# Mutating a minibinder against an Actinomyces GNAT toxin

A histidine sits at the end of a helix on this target, right beside another histidine, with a ring that can both meet hydrophobic side chains and form hydrogen bonds. The target is a putative GNAT-family toxin from an Actinomyces toxin-antitoxin system, possibly just one domain of it, and the binder has 71 residues. All structures and binding outcomes here are predictions, with no affinity measurements behind them.

Target sequence: MTTPPSGEPPEQLSVRPLRADDDASSFSCGYATLDTWLHKHAWNSQRRRTAATQVLLADTAEPAGHSPILGYYSLASTSITTDELPRRLSRGQIAVLPAILLARLAVDQRLHGRGVGGALLSHAVRTADHAGRVVAARLLVVDAIDDQAASFYQHHGFIPLSRGHSRRRLAAVISHLI

Starting binder: ETEKIDLKKMESVLKKMRRLIKRGDFEALQAYASSLIRSKKSEWYKFFGRQLNRLRKRSGDSDIIAFLAFA

This is the structural model for those sequences.
């Protein structure tokens, strides 16, 4: 896997739900676990509704499967106990809160440093807001794969949890991110 | 719903954000953030404007680098 990508990525991109025939084969974001999940697990999770994946790809009129996936994120449902939360997020709330989990967000290395991660996060936040209005979820929760990712989410308004599932879990009230 | 992303326009926004932050010009940062928040084009303009406002409050070049970095 030492060959650099040939040609420039497309200038115009779009985000839409993952389809069965989307081409994940060349996707590489720099984290093997995120690459492997997209390659091996994303479609089955989509079909079973255990995670809902949105993909970034060329904005083209061509049939599905013609353009490689260049980025993705996945959402799932979860719950958070208020004792996992800092006081800013837990004050006046019931003991167990429904939440939306942003489980994964990844960008192909061809697009790193160009703002694409922020644009994907923007889309994820709006999608979570829509879903949270339908199924009554107040919080968006993220799992950061490392300290750099955690810093990225903190700059976007997420607050580290005091304890709980993983030491890199962060949360925000969805409406505060809009 | 499908959102359209223009990479050249996004790169232009990031370049200006980075330039203004390196200059430390608080008034220019505030004005630019406000213009992005008021944008009628794509929702990511508004999102980037709100993030620029957060960074302005915290200050520091490392915060901007984290904003621009990817997993």
């Amino acid at each position: 896997m030492t060959t650099p990508p040939s040609g420039e990525p497309p200038e115009q991109l779009s985000v839409r739900p993952l389809r069965a025939d989307d081409d994940a084969s060349s996707f590489s974001c720099g984290y093997a676990t995120l690459d492997t999940w997209l390659h091996k697990h994303a479609w089955n999770s989509q079909r079973r509704r255990t995670a809902a994946t949105q993909v970034l790809l060329a904005d083209t009129a061509e049939p599905a499967g013609h353009s490689p996936i260049l980025g993705y994120y996945s959402l799932a449902s979860t719950s958070i106990t208020t004792d996992e939360l800092p006081r800013r997020l837990s004050r006046g709330q019931i003991a167990v809160l429904p939440a939306i989990l942003l489980a994964r967000l990844a960008v192909d290395q061809r697009l790193h440093g160009r703002g694409v991660g922020g644009a994907l996060l923007s889309h994820a936040v709006r999608t979570a807001d829509h879903a949270g209005r339908v199924v009554a979820a107040r919080l968006l929760v993220v799992d950061a794969i490392d300290d750099q990712a955690a810093s990225f989410y903190q700059h976007h308004g997420f607050i580290p949890l005091s304890r709980g599932h993983s030491r890199r879990r962060l949360a925000a009230v969805i409406s505060h991110l809009i | 719903e499908t959102e359209k992303i223009d990479l050249k326009k996004m790169e232009s926004v990031l370049k200006k954000m980075r330039r203004l932050i390196k200059r430390g010009d608080f008034e220019a940062l505030q004005a630019y953030a406000s213009s992005l928040i008021r944008s009628k084009k794509s929702e990511w303009y508004k999102f980037f404007g709100r993030q620029l406002n957060r960074l302005r409050k915290r200050s520091g070049d490392s915060d901007i680098i984290a904003f621009l970095a990817f997993a």

That histidine is the target's His156. The binder's third and fourth helices lie against it and the nearby target helix bearing Ala119, while the binder's short opening strand pairs with the target strand around Leu13. Every mutation is in the binder, and each mutant is compared with the parent sequence, the best design so far.

## Glu11 to Leu, Leu14 to Phe

This pair of mutations in the first helix is predicted to be harmful. The binder's Glu11 forms a salt bridge with target Arg114, and leucine keeps the contact but loses the charge pairing. Phe14 extends leucine's contacts with target Arg114 and Gly115 to Gly113. The lost salt bridge is a plausible cause, though neither mutation is tested alone.

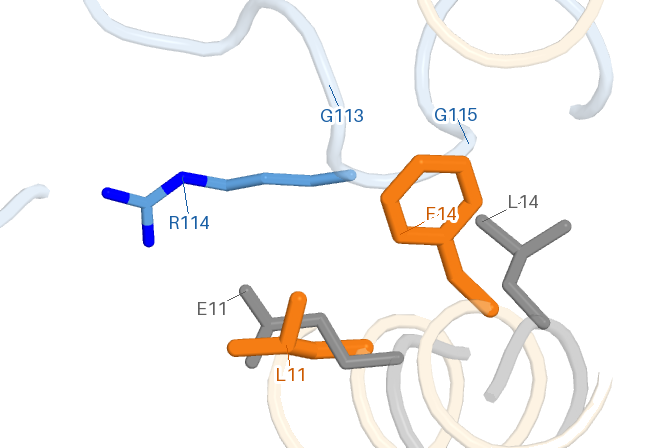
Glu11 to Leu and Leu14 to Phe near target Gly113, Arg114 and Gly115, with old side chains gray, new ones orange and target residues blue. Only one of the repeated predictions is pictured each time, with dashes for its possible hydrogen bonds; some don't hold up in repeat predictions, and the text doesn't count them.

## Leu14 to Tyr, Phe67 to Glu

Computed binding stays about level with these mutations. Tyr14 reaches the same target loop residues as phenylalanine did, suggesting room for a ring. In the fourth helix, Glu67 trades phenylalanine's contact with target His156 for one with Gln148. The changes may each be harmless, or they may cancel.

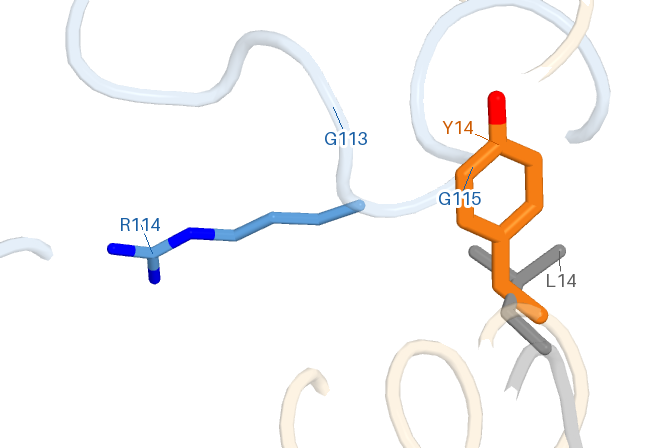
Leu14 to Tyr beside target Gly113, Arg114 and Gly115.

## Lys8 to Tyr, Arg50 to Pro

Together, these are expected to reduce affinity. Lys8, in the first helix, rests against the target's Glu11, which tyrosine only grazes. Pro50 still meets target Ile178, but other third-helix contacts with target Ala119, Arg126 and His156 disappear. Proline lacks the backbone NH that a helix needs, so it may distort this segment.

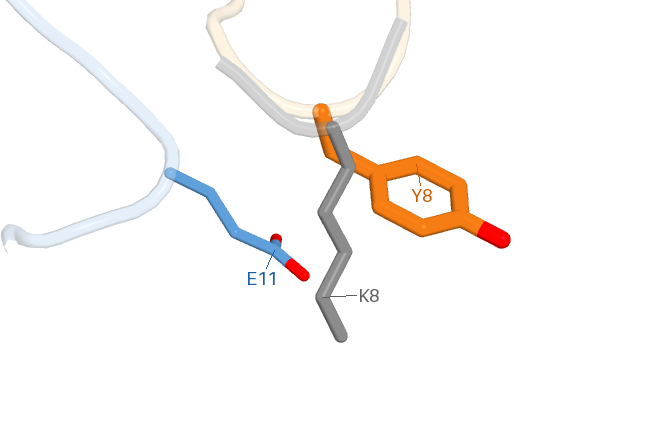
Lys8 to Tyr next to the target's Glu11.

## Phe70 to Ser, Ala71 to Gln

Changing the binder's last two residues this way is predicted to be helpful. Ser70 gives up phenylalanine's contact with target Gly117 and just brushes Phe152. Gln71 forms a backbone-to-backbone hydrogen bond with target Gly115, where alanine made only glancing contacts nearby. Removing the bulky ring may let the tail settle against the target. The mutant becomes the parent sequence.

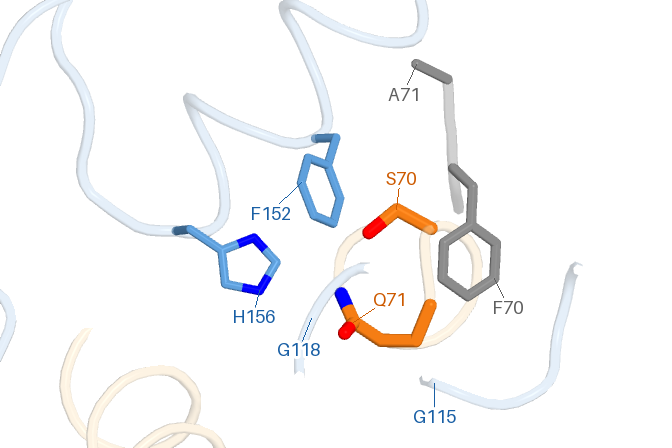
Phe70 to Ser and Ala71 to Gln near target Gly115, Gly118, Phe152 and His156, with the old binder overlaid on the new pose.

## Glu3 to Lys, Ser70 to Thr

Computed binding goes down for this mutant. Glu3, just before the binder's strand, has a salt bridge to target Arg126, a backbone hydrogen bond to Val15 and a contact with His123. Lysine keeps none of them, probably because it brings a positive charge toward arginine. Thr70, like serine, only skims target Phe152.

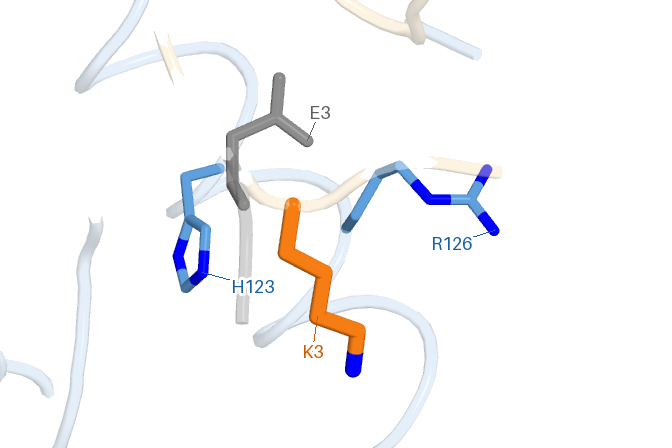
Glu3 to Lys near target His123 and Arg126.

## Thr2 to Lys, Ala66 to Leu, Gln71 to His

The three mutations are predicted to be harmful as a set. Position 2 stays at the fringe of the target strand. In the fourth helix, Ala66 fits against target His155, but the larger leucine hardly reaches it, suggesting a shifted fit. His71 keeps the bond to target Gly115 and adds contacts with Arg114, Phe152 and His156, so a richer contact pattern need not mean a better prediction.

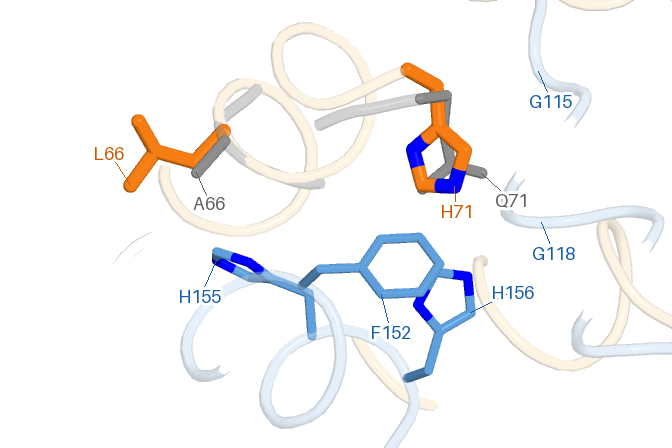
Ala66 to Leu and Gln71 to His near target Gly115, Phe152, His155 and His156.

## Phe48 to Asn, Gln51 to His

These third-helix mutations are expected to reduce affinity sharply. His51 keeps glutamine's contact with target His156 and gains a hydrogen bond to the His155 backbone, while the binder's Arg54 loses its own. Phe48 has no consistent target contact in this parent, and asparagine makes only a faint one. Yet the binder's Glu43 and Trp44 lose their contacts, so the ring may help position the helix.

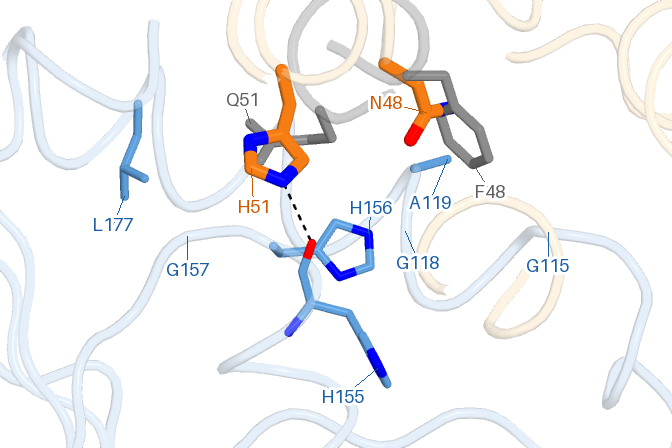
Phe48 to Asn and Gln51 to His near target Gly118, Ala119, His155 and His156.

## Ile5 to Thr, Glu11 to Ala

Here computed binding drops steeply. Thr5 preserves the strand's backbone bond to target Leu13 but loses isoleucine's hydrophobic contacts with Leu13 and Ala119. Ala11 loses hold of target Arg114, salt bridge included, and the binder's Asp6 loses its hydrogen bond to target Gln12. Both mutations remove plausible anchors, and their shares cannot be separated.

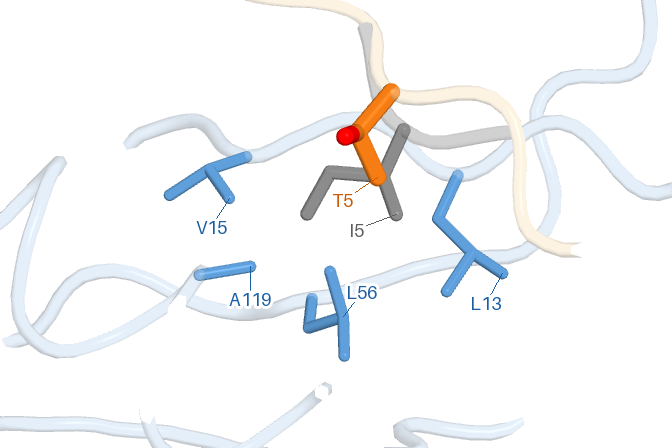
Ile5 to Thr among target Leu13, Val15, Leu56 and Ala119.

## Thr2 to Ser, Glu3 to Asp

This conservative pair is predicted to be harmless, with no clear gain. Position 2 remains peripheral. The shorter Asp3 loses the salt bridge to target Arg126, but keeps the backbone bond to Val15 and hydrogen-bonds to His123. Set beside the lysine mutant, this suggests that an acidic residue suits the position even without that bridge.

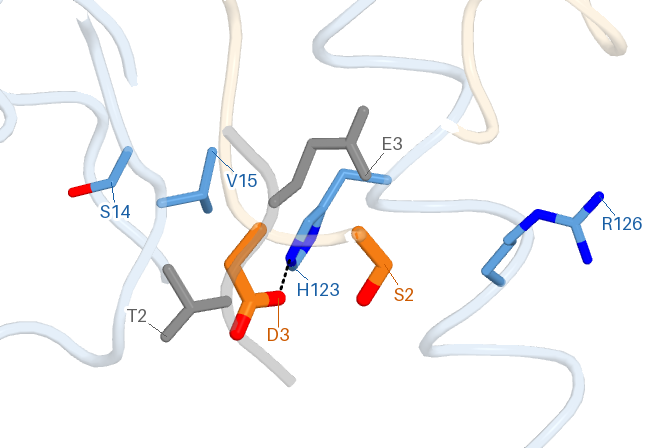
Thr2 to Ser and Glu3 to Asp near target Ser14, Val15, His123 and Arg126.

## Glu1 to Ser, Leu7 to Ile, Met10 to Val

This combination is expected to enhance affinity. At the start of the first helix, Ile7 keeps leucine's contacts with target Glu11 and Leu13 and adds Leu111, Arg114 and Val116. The smaller Val10 retains target Gly115 but releases Val116 and Ala119, and Ser1 loses a backbone bond to target His123. Isoleucine's fit in this largely hydrophobic patch may explain the gain, perhaps helped by valine making room. All three mutations enter the parent sequence.

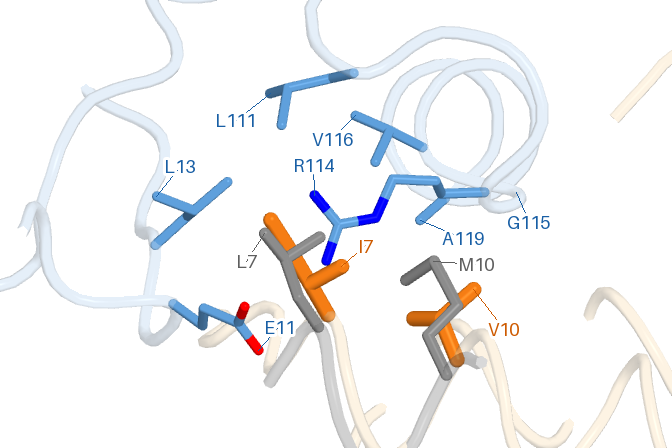
Leu7 to Ile and Met10 to Val near target Leu13, Leu111, Arg114, Gly115 and Val116.

## Phe47 to Ala, Leu55 to Phe

Computed binding falls a long way with these third-helix changes. Phe47 spans target Leu121, Ser122 and His156, whereas alanine scarcely reaches Ser122, probably leaving a gap in the middle of the interface. Phe55 loses leucine's faint contact with target His155. The binder's Ile7 also loses its newly gained contacts.

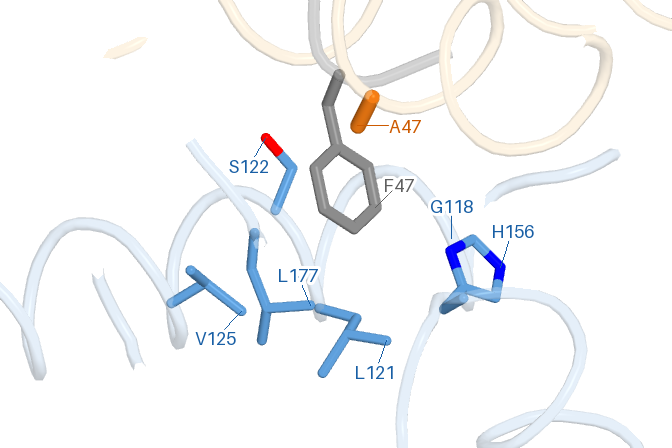
Phe47 to Ala near target Leu121, Ser122, Val125 and His156.

## Arg50 to Glu, Phe67 to Met

The prediction for this pair is harmful. In the parent, Arg50 hydrogen-bonds to the backbone of target Leu177 and Ile178. Glutamate loses contact, as might be expected of an acid facing carbonyl oxygens at the end of a chain. Met67 keeps target His155 but loses phenylalanine's contact with His156.

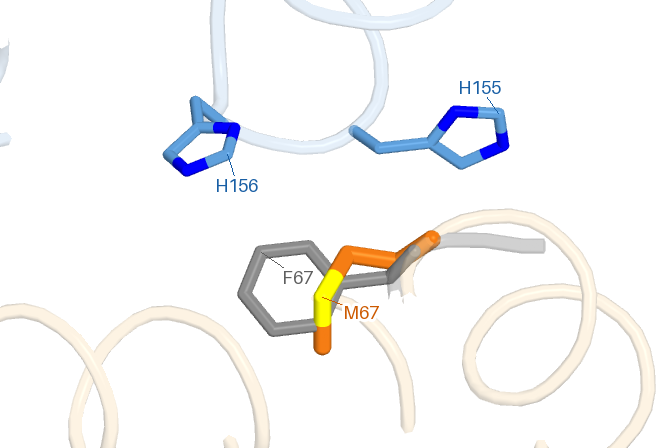
Phe67 to Met beside target His155 and His156.

## Gln51 to Arg, Ser59 to Gly

Computed binding goes up with these third-helix mutations. Arg51 keeps glutamine's contact with target His156 and adds hydrogen bonds to the backbone of His155 and His156. The binder's Arg54 switches from target His155 to His176, and Arg50 loses its bond to Ile178. Arginine suits the free carbonyls at a helix end, which may explain the gain. Position 59 has no lasting target contact either way, though glycine could act through the fold. Both mutations join the parent sequence.

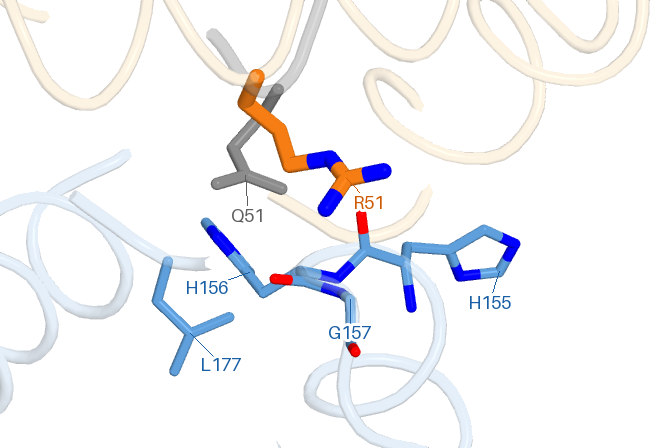
Gln51 to Arg near target His155, His156, Gly157 and Leu177.

## Arg50 to Tyr, Ser70 to Ala, Gln71 to His

This trio is predicted to be very harmful. Tyr50 still touches target Ile178, but Ala70 loses serine's light contacts with target Phe152 and His155. His71 gives up glutamine's hydrogen bonds to target Gly115 and His156 and lies loosely near Val107 and Gly117. The tail appears to have slipped, and the binder's Arg51 and Arg54 also lose bonds to the target backbone.

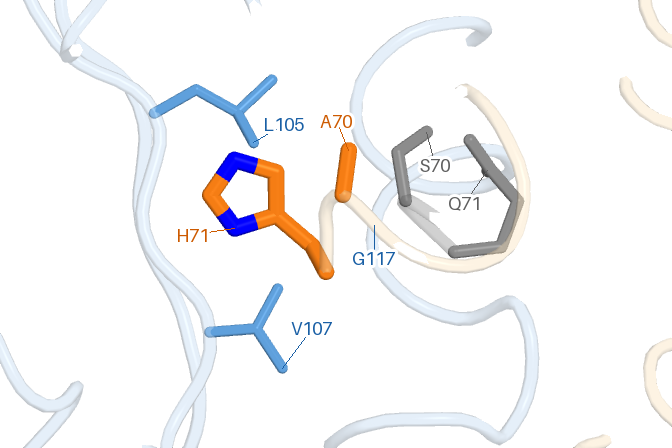
Ser70 to Ala and Gln71 to His near target Leu105, Val107 and Gly117, with the old binder overlaid on the new pose.

## Lys8 to Arg, Phe67 to Val

A large reduction in affinity is expected from this pair. Arg8 adds a salt bridge to lysine's contact with the target's Glu11. Val67, however, only grazes target Ser151 and His155, where phenylalanine lay against both His155 and His156. The binder's Ala66 and Gln71 lose their contacts too. A short, branched side chain may unsettle the fourth helix by more than the new bridge repays.

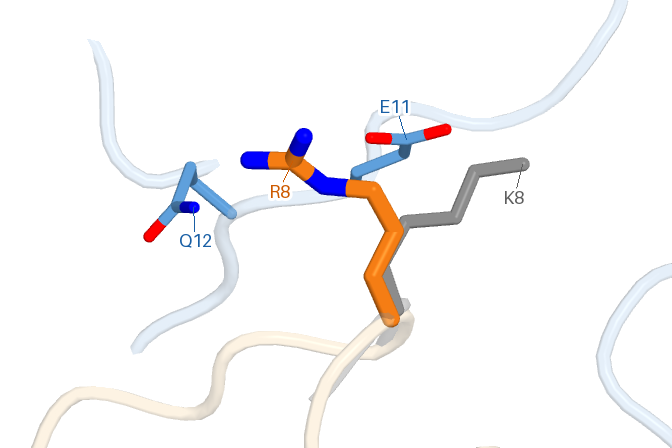
Lys8 to Arg beside target Glu11 and Gln12.

## Trp44 to Pro, Phe47 to Leu

These third-helix mutations send computed binding far down. Pro44 keeps tryptophan's contact with target Ala119 and gains a backbone hydrogen bond to Ser122. Leu47 keeps most of phenylalanine's partners but misses target Val125, and the binder's Arg51 loses its bond to the target's His156 backbone. These modest contact changes do not fully explain the drop, though losing both aromatic rings may loosen the packing.

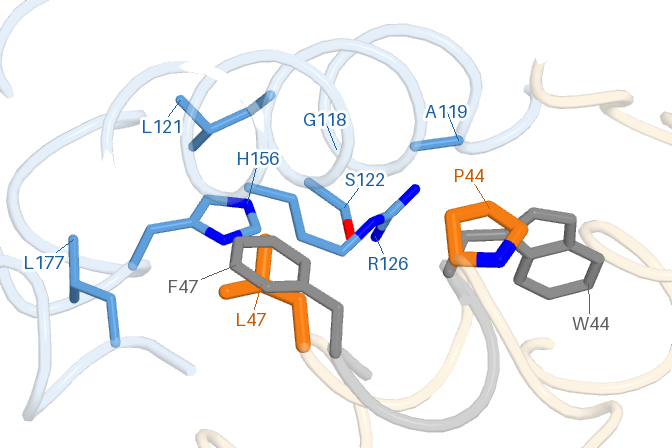
Trp44 to Pro and Phe47 to Leu near target Ala119, Leu121, Ser122 and His156.

## The best design

The best design comes from the Gln51 to Arg, Ser59 to Gly mutant, and also carries Ser1, Ile7, Val10, Ser70 and Gln71. It is predicted to bind far better than the starting binder, with a confidently modelled interface.

Final binder: STEKIDIKKVESVLKKMRRLIKRGDFEALQAYASSLIRSKKSEWYKFFGRRLNRLRKRGGDSDIIAFLASQ

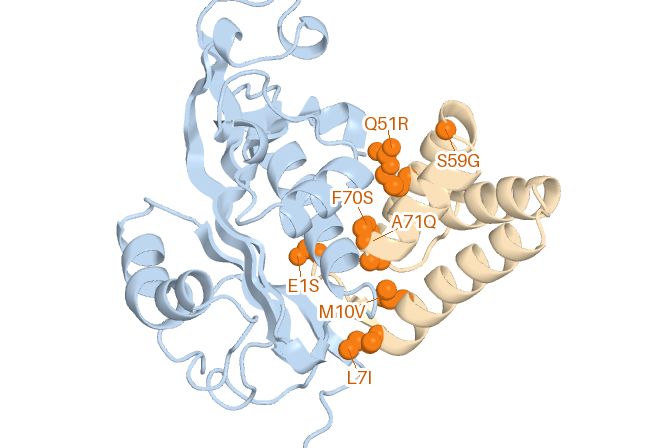
The final complex, with the target pale blue, the binder pale orange and side chains that differ from the start as orange spheres.

## What this target wants

Because the mutations come in groups, these preferences are inferences. Along the target's strand and Arg114 loop, the predictions favor backbone pairing supported by hydrophobic side chains, with binder Ile5 near target Ala119 and Ile7 against Leu13, Leu111 and Val116. They also favor acids at binder positions 3 and 11, facing target Arg126 and Arg114.

Around target His156, they favor the binder's Phe47, flanked by Trp44 and Phe48, and arginines at 50, 51 and 54, near the target's helix end and C-terminus. Small Ala66, Phe67 and the Ser70–Gln71 tail complete that side, although glutamate at 67 is tolerated in one mutant.

The predictions argue against proline in the third helix, lysine at 3, removing the charge at 11, shrinking Phe47, valine or methionine at 67, and histidine at 71.